Client: The target is Immunity protein 53, from Bacillales.

Target sequence: MRKYVKLEVPEVNIHPLRITEGWKVNYNNFFEIDPRNLEPDDDCWFMFTESLLQLYHEKSSITLDLGWNLDISPDGNYLVWIIKNMDWENPIHEFTSDNYKKVIEYIEFHLKQITFTW

Starting binder: DEERKRRERRQRRGGIDIEEEVKLLLLIKEVVKEKLKDSSLSEEEIISKAAEEVYEEVEAAGFKFLLDQLEEIYNEPARDVLVELVKKILKGQQ

Predicted structure:
Amino acid sequence: MRKYVKLEVPEVNIHPLRITEGWKVNYNNFFEIDPRNLEPDDDCWFMFTESLLQLYHEKSSITLDLGWNLDISPDGNYLVWIIKNMDWENPIHEFTSDNYKKVIEYIEFHLKQITFTW
Amino acid sequence: DEERKRRERRQRRGGIDIEEEVKLLLLIKEVVKEKLKDSSLSEEEIISKAAEEVYEEVEAAGFKFLLDQLEEIYNEPARDVLVELVKKILKGQQ
Repeated sequence: MRKYVKLEVPEVNIHPLRITEGWKVNYNNFFEIDPRNLEPDDDCWFMFTESLLQLYHEKSSITLDLGWNLDISPDGNYLVWIIKNMDWENPIHEFTSDNYKKVIEYIEFHLKQITFTW
Repeated sequence: DEERKRRERRQRRGGIDIEEEVKLLLLIKEVVKEKLKDSSLSEEEIISKAAEEVYEEVEAAGFKFLLDQLEEIYNEPARDVLVELVKKILKGQQ
């Protein structure tokens, strides 16, 4: 059997994010893993990619994009961009943190604010 | 320039199954660890040999479509993408 087929991916759940009305999920690989609880050699770091979550709010043409900067590295951080009209070069908001709970709070705050503004 | 490339990839993201991507990274880690046991190999030799071995393993397992997806996302040949991933993982093993 080839090595690739035998490999086992860590079994983890997607974080149950409170996504408010009007948001389309383009993809969601934001796992319920707190990076502060991981040892540097933990295979779960492979879940920390530069593209974790992307949500699109059609009425406002706003994208919320979450990734882990310095992908697969314990030295990285979550990076949240809020983008209007696909202008990825000029995010209207940017948030950086290695704090899992603060990132959730930041995301959910903006999802609600945008839903109830637009 | 590197930040711009990252932004472009995040715009294109949506093609790779996360389980397949993590399996690829696990394979890279296993191959790099094996090469590190050979004290006769330079760092450059470890990187090139690991990238080639990983490419061959994925192709032989019937997952060439994963290599094609990497090319689309990174806008680079799959072998070059694998070299960069090997470098990242090698750094984490040292």

Consultant: Every structure and every effect on binding here is computed, and none is measured.

Client: What happens with arginine in place of both Leu26 and Lys29 of the binder?

Consultant: Both sit in helix 2. Leu26 rests against target Leu7, Asp43 and Phe46, while Lys29 touches Phe46, pairs with Asp43 and hydrogen-bonds to the Asp41 backbone. Predicted binding is greatly reduced. Both arginines form salt bridges with Asp43, but the Asp41 bond disappears. Burying a charge between hydrophobic side chains probably costs more than a salt bridge repays.

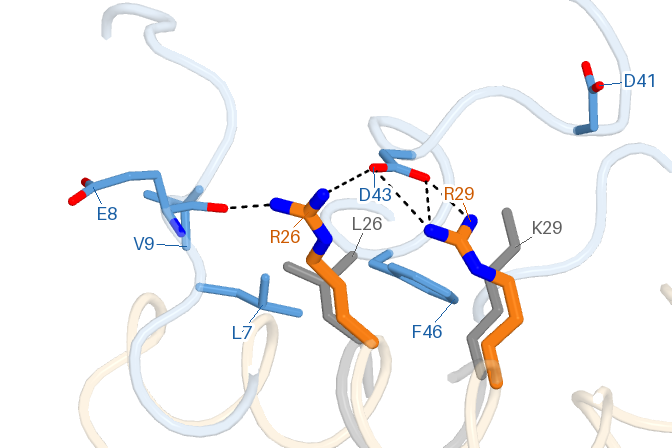
Arginine replaces binder Leu26 and Lys29, with old side chains gray, new ones orange, and target residues, including Leu7, Asp43 and Phe46, blue. Here and below, any dashes link polar atoms that lie close in one sampled model; the text counts only contacts that most of the models share.

Client: And tyrosine in place of Leu26, with glutamate in place of Phe63?

Consultant: Leu26 lies between target Leu7 and Phe46, and Phe63, in a loop, leans on target Tyr4. Predicted affinity falls. Both new residues keep those neighbours, and Tyr26 reaches target Pro10, but binder Glu20 loses its backbone bond to Tyr4 and binder Lys23 leaves Leu7. The larger ring may displace helix 2.

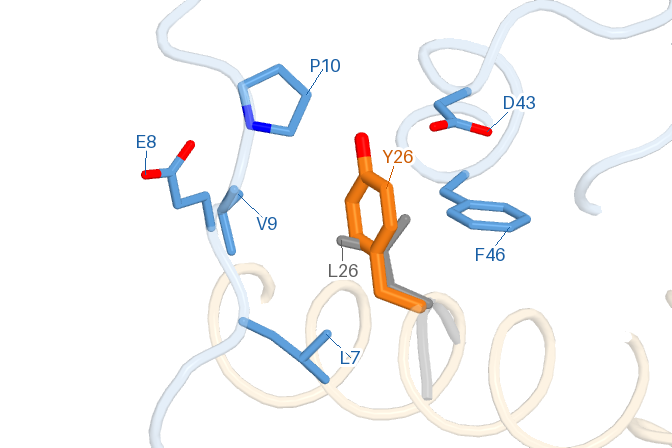
Tyrosine replaces binder Leu26 near target Leu7, Pro10 and Phe46.

Client: What about leucine in place of Arg13 and isoleucine in place of Glu56?

Consultant: Loop residue Arg13 touches target Tyr27 and Ser51, while Glu56 in helix 3 has no lasting partner. Predicted binding is unchanged. Neither new residue settles against the target, suggesting that Arg13's contacts are dispensable.

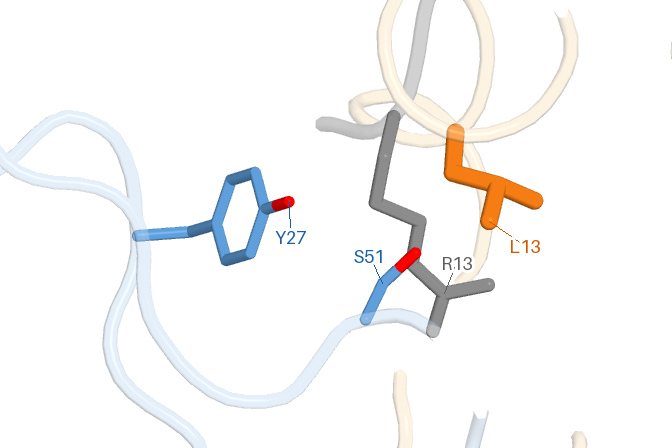
Leucine replaces binder Arg13, shown with target Tyr27 and Ser51.

Client: Methionine in place of Glu20, and arginine in place of Phe63?

Consultant: Both old residues meet target Tyr4, Glu20 through a backbone bond from helix 2. This mutant is predicted to be harmless, with no gain. Both contacts survive, plausibly because a backbone bond needs no particular side chain and arginine can also lie against a ring.

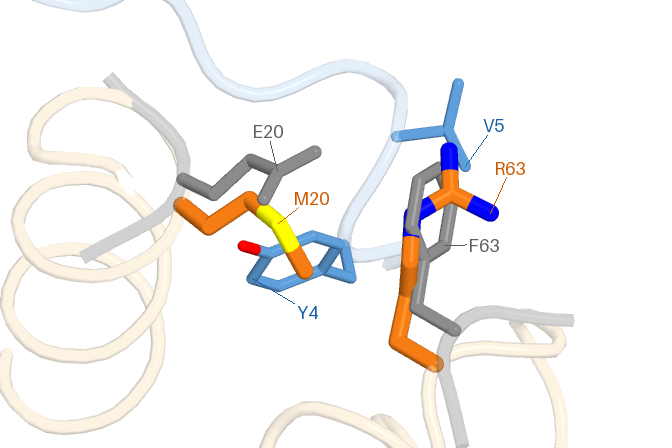
Methionine replaces binder Glu20 and arginine replaces Phe63, near target Tyr4 and Val5.

Client: How does tyrosine in place of Arg10 fare, with valine in place of Leu25?

Consultant: From helix 1, Arg10 pairs with target Asp65, touches Trp81 and hydrogen-bonds to the Glu50 and Leu79 backbones. Leu25, in helix 2, spans target Phe46 and Ile72. The pair is predicted to be harmful. Tyr10 merely rests on target Glu50 and Ser51, and Val25 falls short of Ile72. Either loss could be responsible.

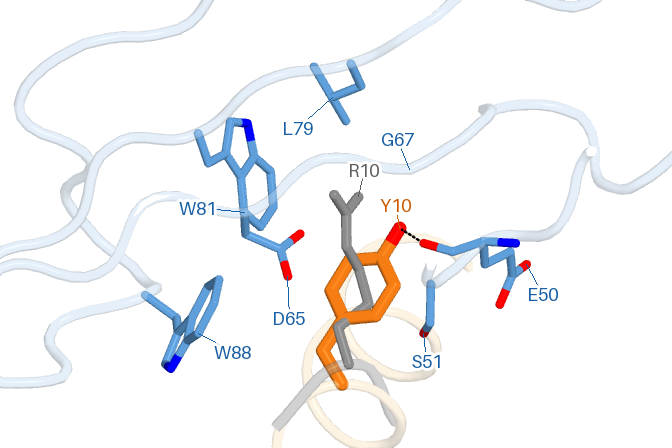
Tyrosine replaces binder Arg10 among target Glu50, Ser51, Asp65 and Trp81.

Client: And histidine in place of Arg10, with phenylalanine in place of Leu27?

Consultant: Arg10 holds its salt bridge to target Asp65, and Leu27 in helix 2 meets target Lys3, Tyr4 and Leu7. Predicted affinity stays level. His10 hydrogen-bonds to target Asp65 and the Glu50 backbone and touches Trp81 and Trp88, while Phe27 keeps leucine's partners. Each seems an adequate substitute.

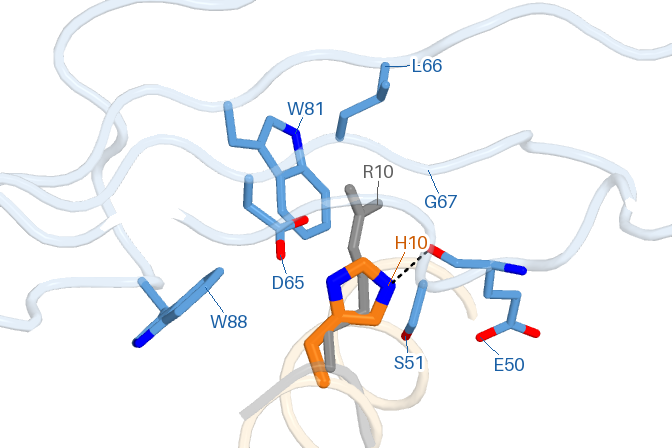
Histidine replaces binder Arg10 near target Glu50, Asp65, Trp81 and Trp88.

Client: Suppose valine in place of Leu25 comes with glutamine in place of Glu57?

Consultant: Leu25 contacts target Phe46 and Ile72, while Glu57 in helix 3 only grazes target Arg2 and Lys3. Predicted binding is reduced. Gln57 meets target Met1, and Val25 again misses Ile72. Both valine mutants share that loss, which suggests that reach matters here.

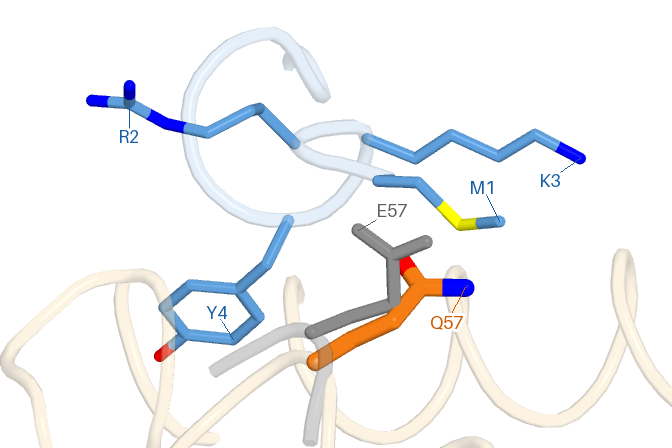
Glutamine replaces binder Glu57 beside target Met1, Arg2 and Lys3.

Client: What does aspartate in place of Arg9 do, with leucine in place of Arg13?

Consultant: Arg9 in helix 1 pairs with target Glu50, and Arg13 touches target Tyr27 and Ser51. Predicted binding is about the same. Neither new residue holds the target, and binder Arg6 and Arg10 lose contacts too, so this region appears forgiving.

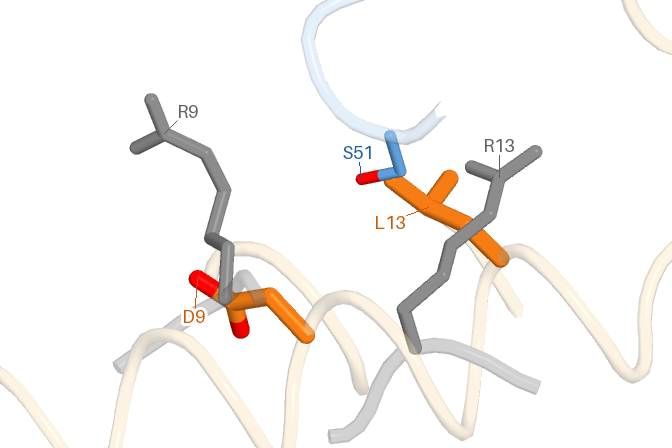
Aspartate replaces binder Arg9 and leucine replaces Arg13, shown with target Ser51 and the old binder overlaid on the new pose.

Client: What of proline in place of Leu25 and aspartate in place of Glu43?

Consultant: Leu25 covers target Phe46 and Ile72, whereas binder Glu43, in helix 3, holds no target residue. Predicted affinity falls steeply. The binder cannot be placed reliably, so its new contacts are unknown. Proline lacks the backbone hydrogen that a helix needs and may disrupt helix 2.

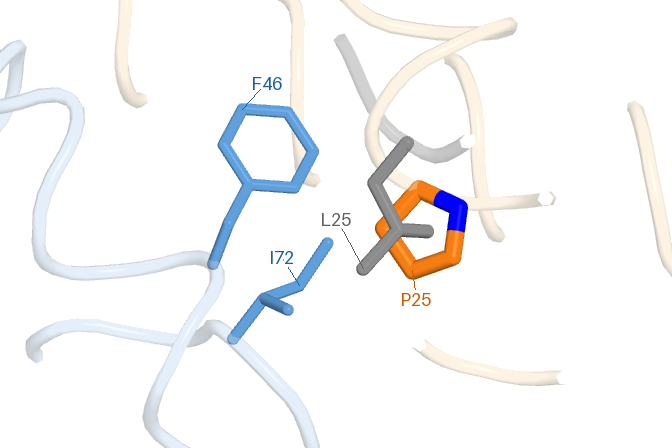
Proline replaces binder Leu25, shown with target Phe46 and Ile72.

Client: Glutamate in place of Leu26, with tyrosine in place of Glu57?

Consultant: Leu26 nestles against target Leu7, Asp43 and Phe46, and Glu57 skims target Arg2 and Lys3. This is predicted to be very harmful. Tyr57 finds target Met1 and Tyr4. Glu26 bonds to the backbone of target Glu8 but leaves Leu7 and sits near Asp43, so repulsion and lost hydrophobic contact are likely causes.

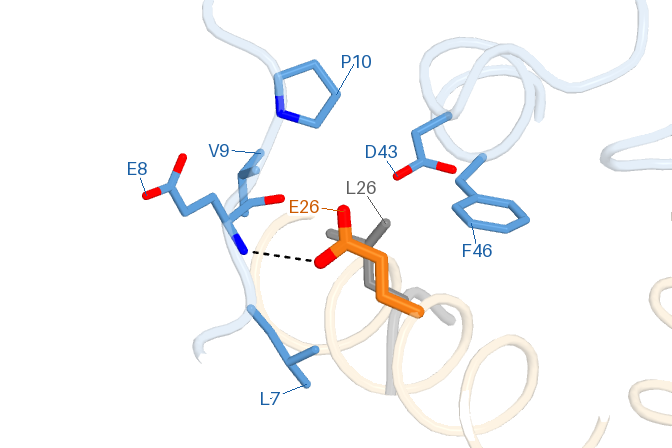
Glutamate replaces binder Leu26 near target Leu7, Glu8, Asp43 and Phe46.

Client: What about glycine in place of Arg6 and phenylalanine in place of Glu56?

Consultant: Arg6 in helix 1 pairs with target Glu50 and hydrogen-bonds to Asn69, while Glu56 has no stable partner. Predicted binding is unchanged. Gly6 only brushes Glu50, and Phe56 grazes target Arg2, which binder Ala60 now touches. Arg6's polar contacts may be worth little because water competes for them.

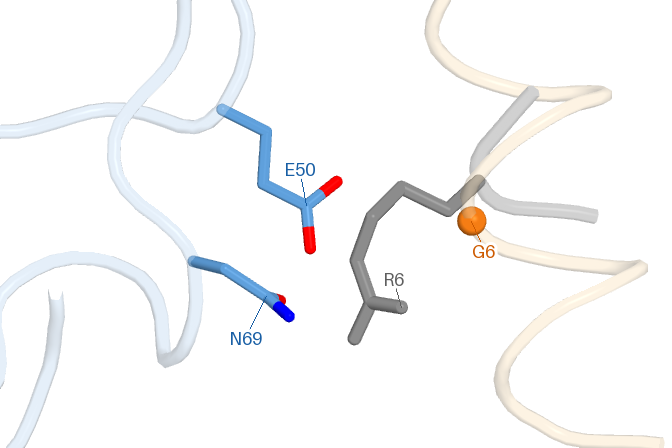
Glycine replaces binder Arg6 near target Glu50 and Asn69.

Client: And phenylalanine in place of Leu25, with lysine in place of Val83?

Consultant: Leu25 lies across target Phe46 and Ile72, and Val83 in helix 5 makes no lasting target contact. Predicted binding is improved, and this mutant becomes the running best, carrying both replacements forward. Phe25 keeps both partners, binder Ile89 now also meets Ile72, and Lys83 stays unengaged. The ring probably fills this hydrophobic patch better, which fits the valine results, though its effect is not isolated.

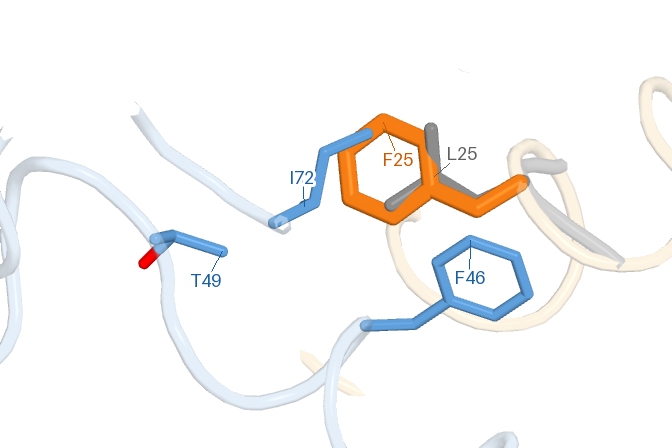
Phenylalanine replaces binder Leu25 beside target Phe46, Thr49 and Ile72.

Client: On that background, what about arginine in place of Gln11 and phenylalanine in place of Leu67?

Consultant: Gln11 in helix 1 touches target Trp88, and Leu67 in helix 4 has no regular target partner. Predicted affinity matches the running best. Arg11 still rests on Trp88 and Phe67 finds no partner, so the small contact gains elsewhere apparently add little.

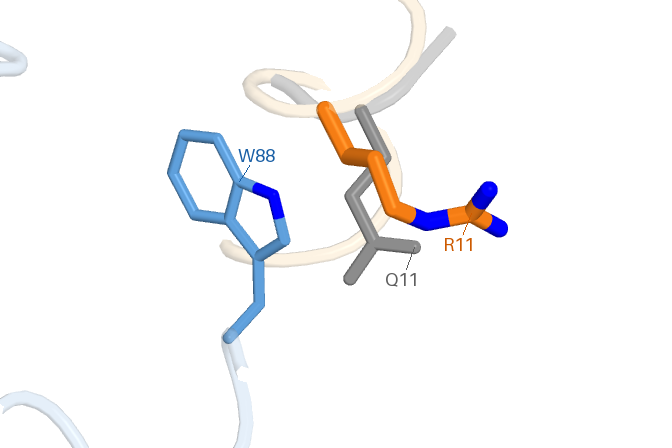
Arginine replaces binder Gln11 beside target Trp88.

Client: Aspartate in place of Arg10, and tryptophan in place of Glu30?

Consultant: Arg10 engages target Glu50, Asp65 and Trp81, while Glu30 in helix 2 hardly reaches target Leu7. The mutant is predicted to be harmless, though no better. Asp10 gives up arginine's contacts and sits near the like charge of Glu50, while Trp30 leans on target Lys3. Either gains elsewhere compensate, or Arg10 matters less than its contacts suggest.

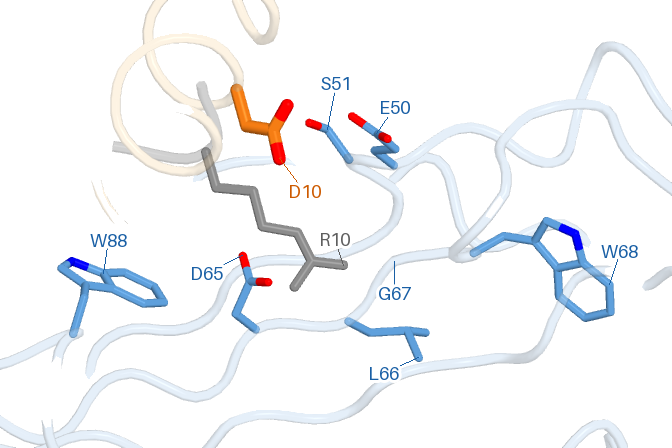
Aspartate replaces binder Arg10 among target Glu50, Ser51 and Asp65.

Client: How about glutamate in place of Ala60 and aspartate in place of Phe63?

Consultant: Ala60 in helix 3 has no firm target contact, and Phe63 rests on target Tyr4. Predicted binding holds steady. Glu60 stays free, while Asp63 touches Tyr4 and hydrogen-bonds to it. Position 63 seems not to need a ring.

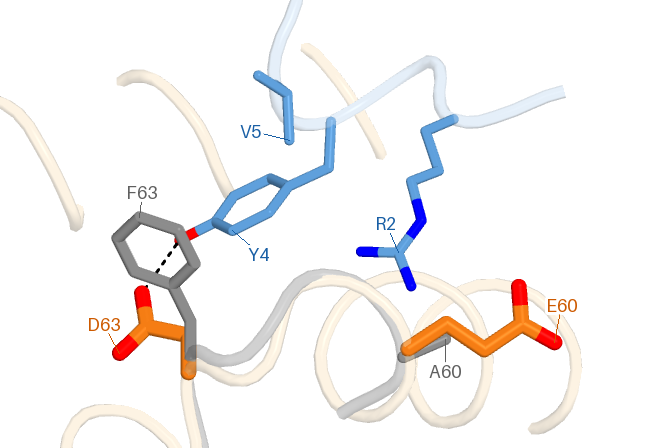
Glutamate replaces binder Ala60 and aspartate replaces Phe63, near target Arg2, Tyr4 and Val5.

Client: What happens with asparagine in place of Gly15 and glutamate in place of Phe65?

Consultant: Neither Gly15, in the loop before helix 2, nor Phe65, in helix 4, steadily touches the target. Predicted affinity rises, and both replacements join the running best. Neither new residue engages the target either. Binder Lys88 gains contact with target Ile72 and Arg10 packs less against target Asp65, but the contacts do not clearly explain the improvement.

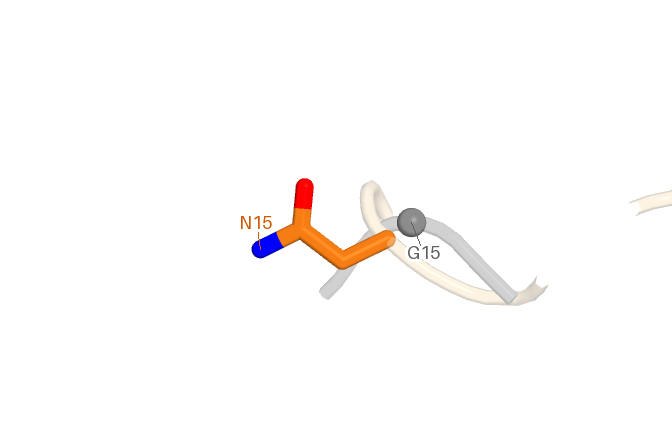
Asparagine replaces binder Gly15, with no target residue near enough to show.

Client: And tryptophan in place of Arg10, with glutamine in place of Ala61?

Consultant: Arg10 meets target Glu50, Asp65, Leu79 and Trp81, and Ala61 in helix 3 fits against target Arg2 and Tyr4. Predicted binding is reduced. Trp10 touches only target Trp88, which binder Gln11 loses, and Gln61 shifts to target Val5. Extra bulk at either position may spoil the fit.

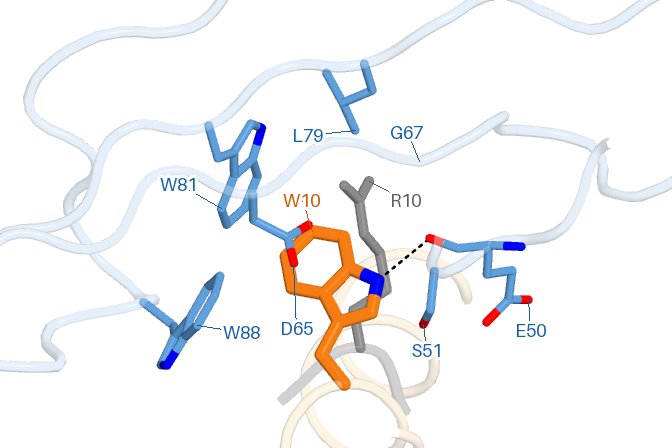
Tryptophan replaces binder Arg10 among target Glu50, Asp65, Trp81 and Trp88.

Client: Which design comes out best overall?

Consultant: The one with asparagine in place of Gly15, phenylalanine in place of Leu25, glutamate in place of Phe65 and lysine in place of Val83. Its predicted binding is improved over the start, and its interface is modelled with confidence.

Final binder: DEERKRRERRQRRGNIDIEEEVKLFLLIKEVVKEKLKDSSLSEEEIISKAAEEVYEEVEAAGFKELLDQLEEIYNEPARDVLKELVKKILKGQQ

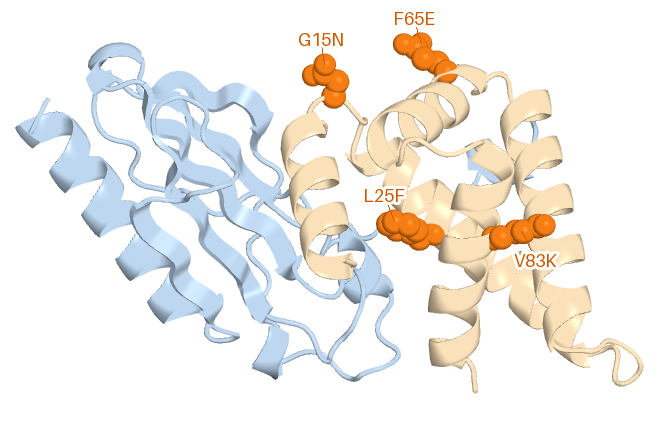
The final complex shows the target in pale blue, the binder in pale orange and the replaced side chains as orange spheres.

Client: So what does this target want from a binder?

Consultant: The predictions favor a hydrophobic face on helix 2, laid against target Leu7, Val9, Phe46 and Ile72. Binder position 25 does best with a large hydrophobic side chain such as phenylalanine, supported by Ile89, and position 26 with leucine. Position 27 accepts leucine or phenylalanine. Around this core, binder Lys29 and Lys88 pair with target Asp43 and Asp71.

Binder positions 6, 9, 13 and 63 look tolerant. Position 10 accepts histidine or aspartate in the pairs tried, though mutants with tyrosine or tryptophan there fare worse. Since all replacements come in pairs, these preferences are inferences. The predictions argue most strongly against charge or extra bulk at position 26, and against valine or proline at position 25.